User: The target is a response regulatory domain-containing protein from Bacteroidota.

Target sequence: MKTIKHSVLIVDDDADDRESIRDAFLENKHHHEYIFMKNGDQLLQHLTAKNDTSVFKIILLDLNMPGKDGKDILKEIKTNSIWQPIPVIILTTSSSEKDRDTSYQLGANCFVTKPSSYRELISVTDSIAKLWLTQQPQS

Starting minibinder: SSSVDLALIRIILEYLYRRQPDLADKIEPLLKMSDDELEKLFEKEFEKLGVSPDSDDPVTIMKVIKEVIKQ

Every structure and binding effect here is inferred by computation, not measured.

What does changing binder Pro58 to Ala do?

Model: Predicted binding is weaker. The proline, in helix 4, rests against target Lys130, whereas alanine makes no lasting contact. Binder Asp56 also loses its backbone hydrogen bond to Lys130, so the rigid proline may help position the neighbouring loop.

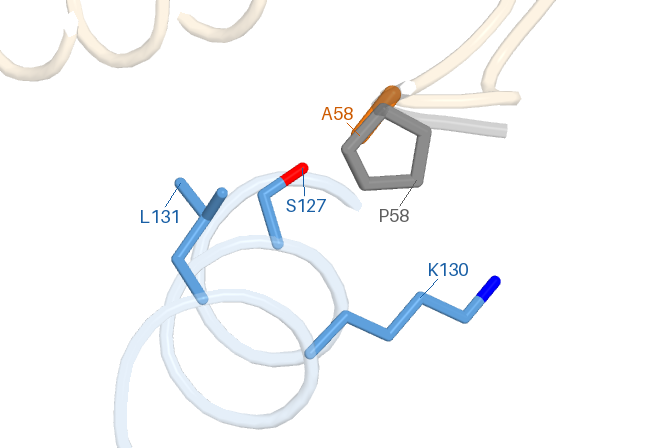
Pro58 to Ala, with the old side chain gray, the new one orange, and target Ser127, Lys130 and Leu131 blue. Here and below, any dashes link polar atoms that lie close in one sampled model; only those that persist from model to model count as bonds in the text.

User: What about binder Met62 to Tyr, in the same helix?

Model: This is a predicted loss. Methionine only grazes target Leu131, and the mutant cannot be placed reliably on the target. A stiff aromatic ring may fit less easily than a flexible chain.

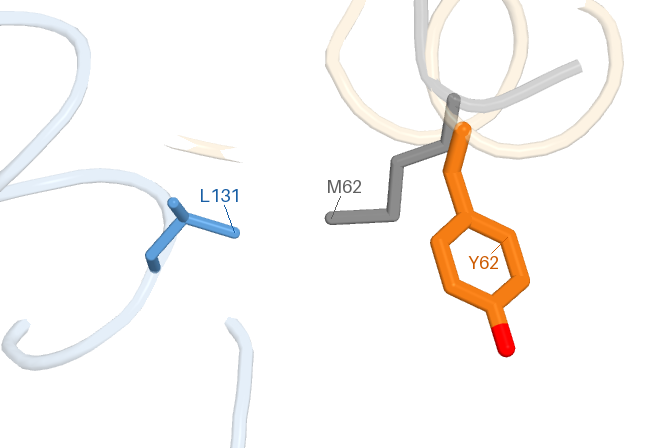
Met62 to Tyr, with target Leu131.

User: And Ala7 to Leu, in the binder's first helix?

Model: Predicted binding is sharply reduced. Alanine lies against target Glu120, while leucine leaves the binding mode uncertain. There may be room here only for a small side chain.

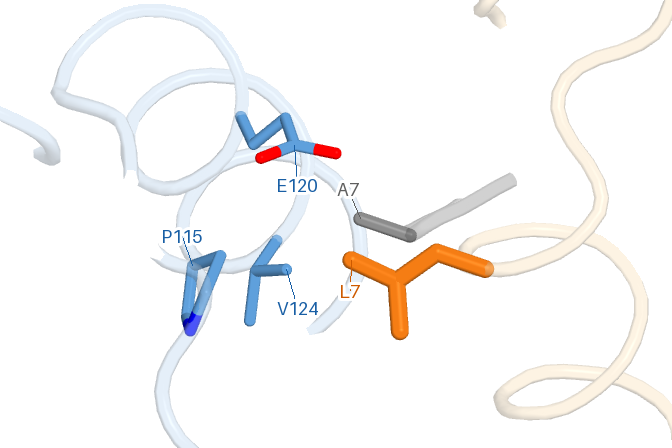
Ala7 to Leu, with target Pro115, Glu120 and Val124.

User: What happens with binder Glu14 to Ala and Arg18 to Tyr together?

Model: Predicted binding is essentially unchanged, so the incumbent stays. Glu14, in helix 1, forms a salt bridge with target Arg100, hydrogen-bonds to Tyr104 and touches Phe111. Binder Arg18 lies along target Tyr104 and Asn109 and hydrogen-bonds to the Ala108 backbone. The mutant shifts position, with Ala14 meeting target Cys110 and Tyr18 meeting Asn109 and Trp132. This new packing may offset the lost polar bonds.

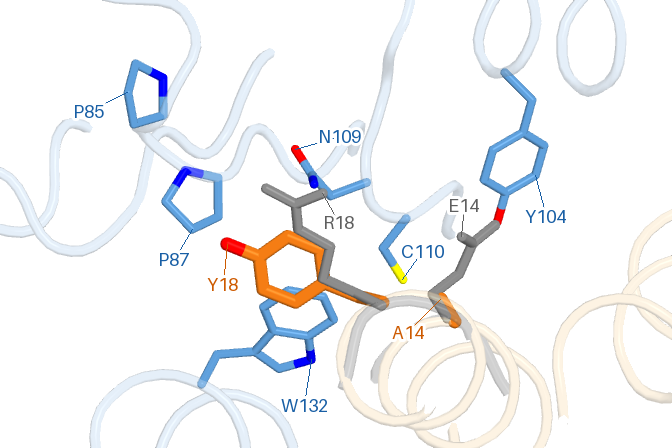
Glu14 to Ala and Arg18 to Tyr, with the old binder overlaid on the new pose beside target Tyr104, Asn109, Cys110 and Trp132.

User: How does binder Glu14 to Leu fare alone?

Model: It is predicted to bind much worse, and no dependable complex emerges. Leucine can neither pair with the charge of target Arg100 nor hydrogen-bond to Tyr104, and apparently nothing compensates.

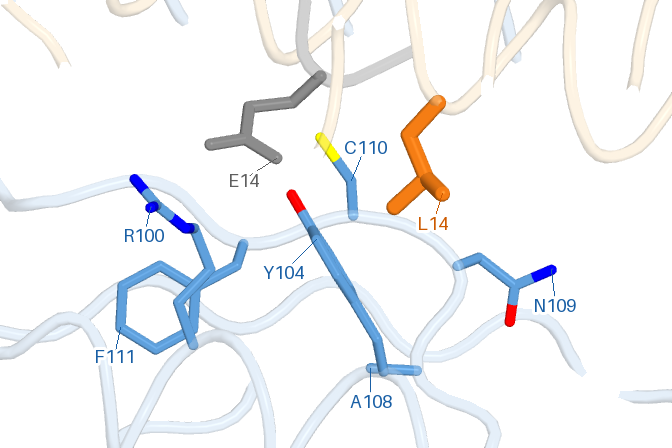
Glu14 to Leu, with target Arg100, Tyr104 and Phe111.

User: And binder Glu14 to Ile with Arg18 to Met?

Model: The pair gives a large predicted loss, with no clear placement. Hydrophobic side chains cannot reproduce the polar bonds to target Arg100, Tyr104 and Ala108, though this mutant cannot separate the two replacements.

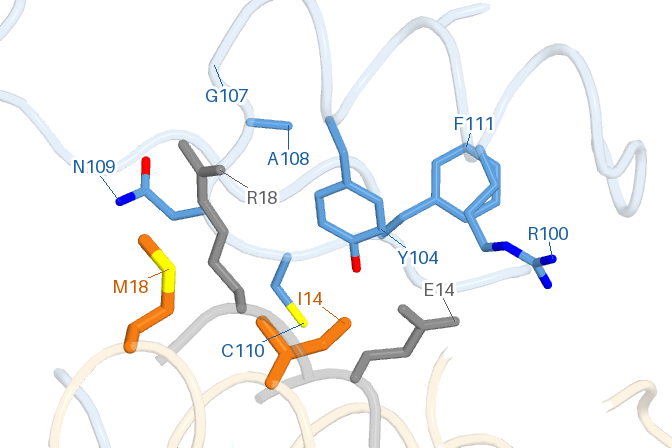
Glu14 to Ile and Arg18 to Met, with target Arg100, Tyr104, Ala108 and Asn109.

User: What about binder Glu14 to Asp with Leu31 to Ile?

Model: Predicted binding is far weaker, and the new contacts are uncertain. Aspartate keeps the charge but may be too short to reach both Arg100 and Tyr104 on the target. Binder Leu31, in helix 2, only brushes Arg100, but its replacement could also contribute.

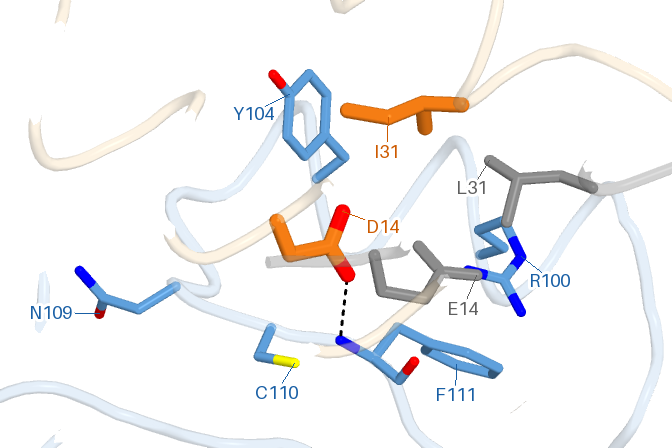
Glu14 to Asp and Leu31 to Ile, with target Arg100, Tyr104 and Phe111.

User: And binder Glu14 to Gln?

Model: Predicted binding is reduced, though less than with leucine, and the complex is poorly defined. Glutamine keeps glutamate's length and can hydrogen-bond, which suggests that the charge facing target Arg100 matters.

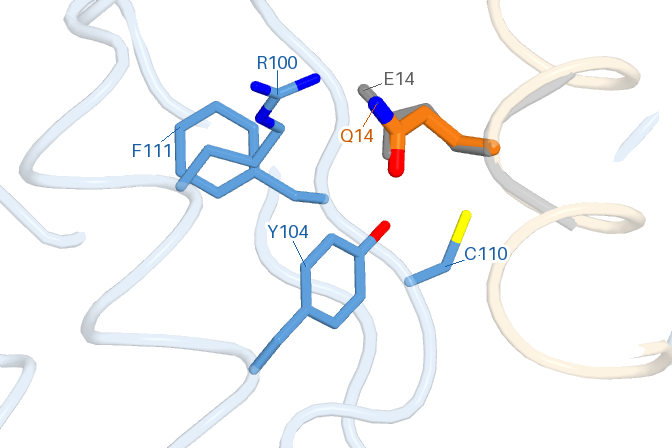
Glu14 to Gln, overlaid on the incumbent's pose, with target Arg100, Tyr104 and Phe111.

User: What does binder Asp5 to His do?

Model: The mutant is predicted to bind worse. This loop aspartate hydrogen-bonds to target Ser123, while histidine finds no steady partner. Binder Ile11 also trades target Ile128 for Val124, perhaps reflecting a small movement of helix 1.

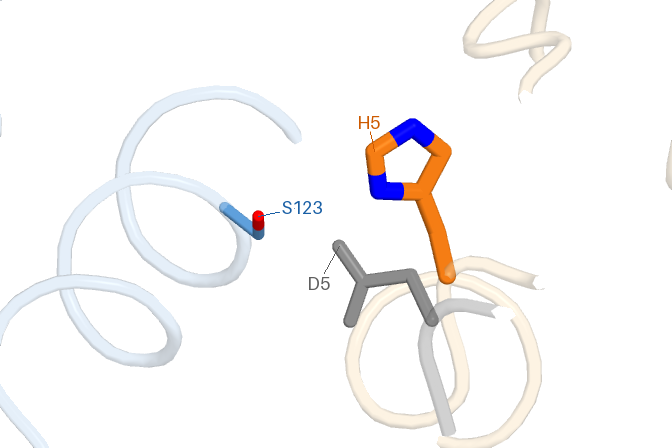
Asp5 to His, with target Ser123.

User: How about binder Glu14 to Asn?

Model: The predicted loss is large, with no trustworthy bound arrangement. Asparagine is both neutral and shorter, so it probably serves target Arg100 and Tyr104 less well than glutamine does.

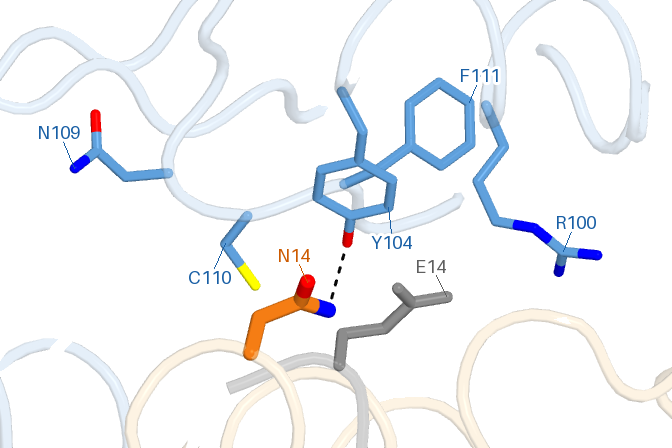
Glu14 to Asn, with target Arg100, Tyr104 and Phe111.

User: And binder Asp5 to Gln?

Model: Predicted binding is much weaker, and the binder's position becomes uncertain. A longer, neutral side chain may suit the loop beside target Ser123 less well than aspartate.

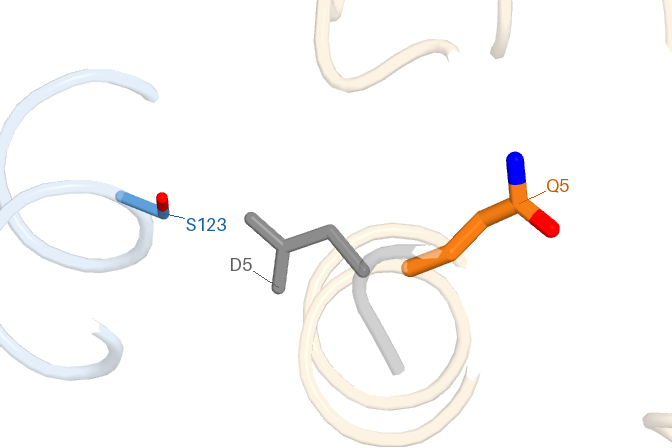
Asp5 to Gln, with target Ser123.

User: What follows from binder Ile12 to Ala?

Model: It brings a predicted loss. This helix 1 isoleucine has no persistent target contact, and alanine just skims target Leu131. Binder Ile11 again trades target Ile128 for Val124, and some packing appears elsewhere. The contacts do not explain the result.

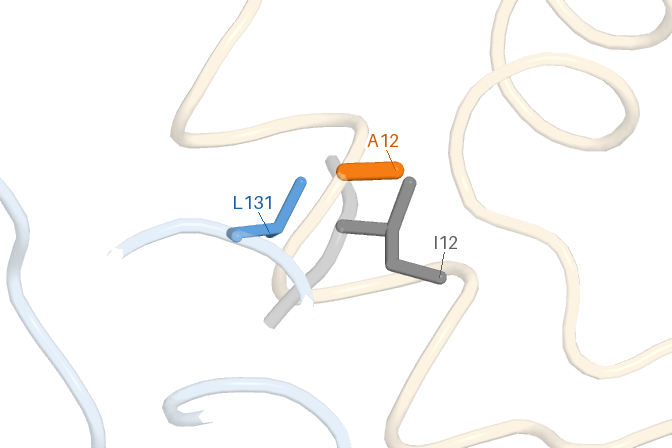
Ile12 to Ala, with target Leu131.

User: What about binder Tyr15 to Phe with Glu28 to Arg?

Model: Predicted binding is improved, and this mutant becomes the incumbent. In helix 2, Glu28 sits near the like charge of target Glu97, whereas arginine lies against it and forms a salt bridge. In helix 1, Tyr15 contacts target Leu131 and Trp132, while phenylalanine meets Gln138. Turning repulsion into attraction is a plausible cause, but neither replacement is tested alone.

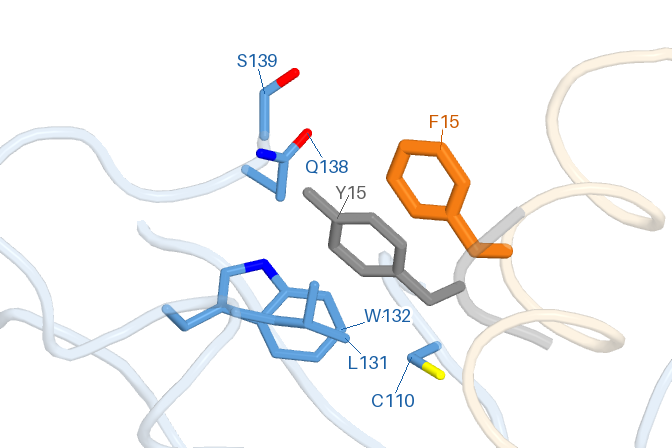
Tyr15 to Phe, with target Leu131, Trp132 and Gln138.

User: On that incumbent, what does Ala7 to Met do?

Model: Predicted binding is greatly reduced. Alanine now nestles against target Ser123 and Val124, while methionine touches Glu120 and Val124. Binder Glu14 and Leu31 lose their packing against target Arg100. As with leucine, extra bulk may keep the helix from seating properly.

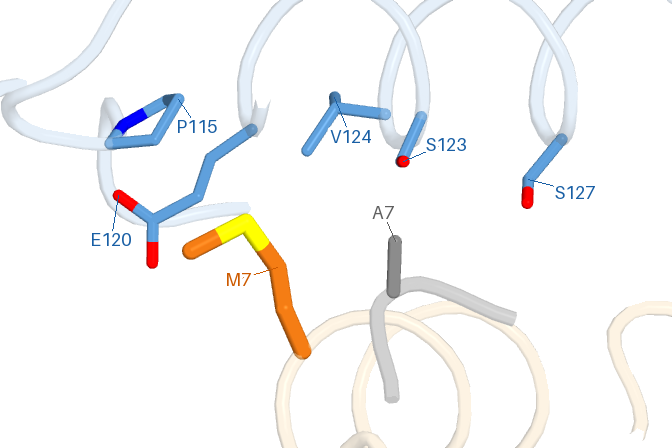
Ala7 to Met, with target Glu120, Ser123 and Val124.

User: And binder Glu14 to Tyr with Leu31 to Met?

Model: This mutant is predicted to bind far worse and has no reliable placement. Both original residues lean on target Arg100. Exchanging the salt bridge for a bulky ring may be responsible, though methionine could share the blame.

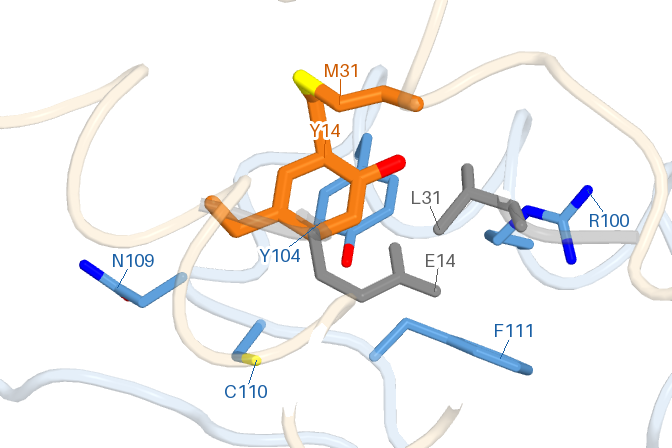
Glu14 to Tyr and Leu31 to Met, with target Arg100, Tyr104 and Phe111.

User: How does binder Arg18 to Met fare alone?

Model: It gives a large predicted loss. Methionine preserves contact with target Tyr104 and Asn109 but lacks the hydrogen bond to the Ala108 backbone. It may cover polar groups without offering them a partner.

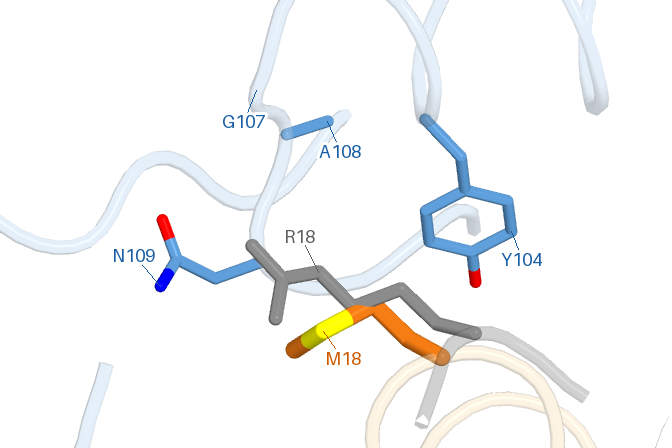
Arg18 to Met, with target Tyr104, Ala108 and Asn109.

User: What about binder Lys32 to Arg?

Model: That is a predicted gain, and the replacement joins the incumbent. Both side chains form a salt bridge from helix 2 to target Glu97, so the contacts alone do not explain it. Arginine's broad guanidinium group may offer better pairing geometry.

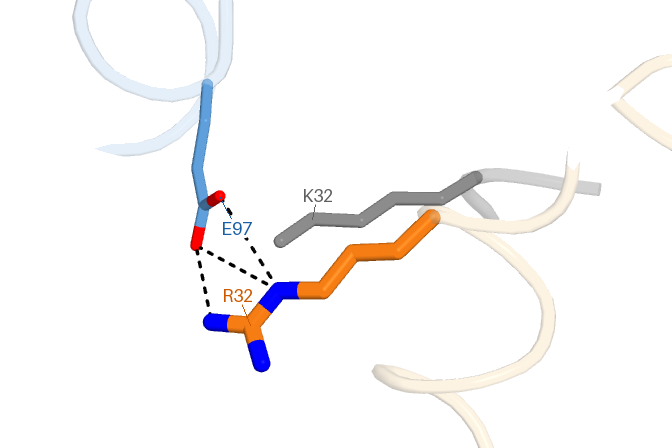
Lys32 to Arg, with target Glu97.

User: And binder Arg18 to Gly?

Model: Predicted binding is stronger, making this the incumbent. Glycine gives up target Ala108 and Asn109 and scarcely reaches Tyr104. However, binder Leu8 gains packing and a backbone hydrogen bond with target Ser127, and binder Tyr17 meets target Asp101, although binder Asp5 loses its bond to Ser123. Removing the side chain may let helix 1 settle in a way that methionine does not allow.

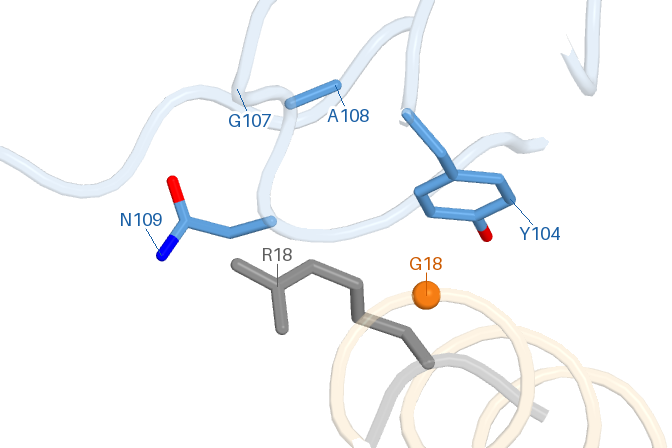
Arg18 to Gly, with target Tyr104, Ala108 and Asn109.

User: Which design comes out best overall?

Model: The one carrying Tyr15 to Phe, Arg18 to Gly, Glu28 to Arg and Lys32 to Arg. It is predicted to bind far better than the start, with a confidently modelled interface.

Final sequence: SSSVDLALIRIILEFLYGRQPDLADKIRPLLRMSDDELEKLFEKEFEKLGVSPDSDDPVTIMKVIKEVIKQ

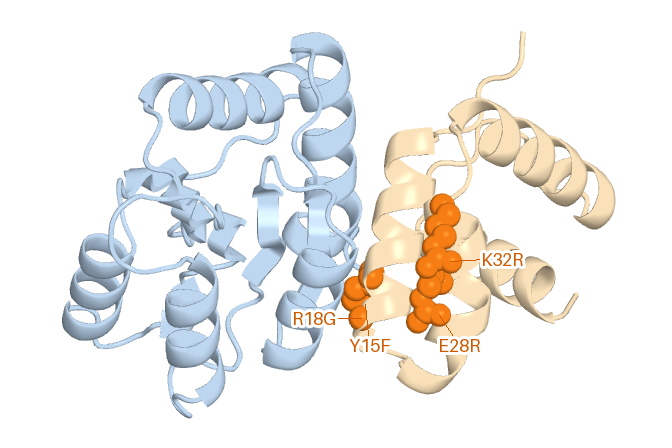
The whole final complex, with the target pale blue, the binder pale orange, and side chains that differ from the start as orange spheres.

User: What does this target want from a binder?

Model: The predictions favor a helix with a hydrophobic face. Binder Ile11 sits against target Val112, Val124 and Trp132, while binder Ile12 and Phe15 cover target Leu131. Small residues are preferred at two binder positions: alanine at 7, against target Ser123 and Val124, and glycine at 18.

Around that face, they favor complementary polar groups. Binder Glu14 has the charge and reach for target Arg100 and Tyr104, and binder Tyr17 hydrogen-bonds to target Asp101. Target Glu97 suits positive charge, notably binder Arg32; Arg28 is retained but shows no steady contact in the final complex. Binder Asp56 and Pro58 hold target Lys130.

The predictions argue against bulk at binder position 7, methionine at 18, tyrosine at 62 and alanine at 12 or 58. They also favor Asp5 over histidine or glutamine, even though its hydrogen bond does not persist. Finally, they favor keeping Glu14, whose replacement is tolerated only as alanine alongside Tyr18, in a shifted pose.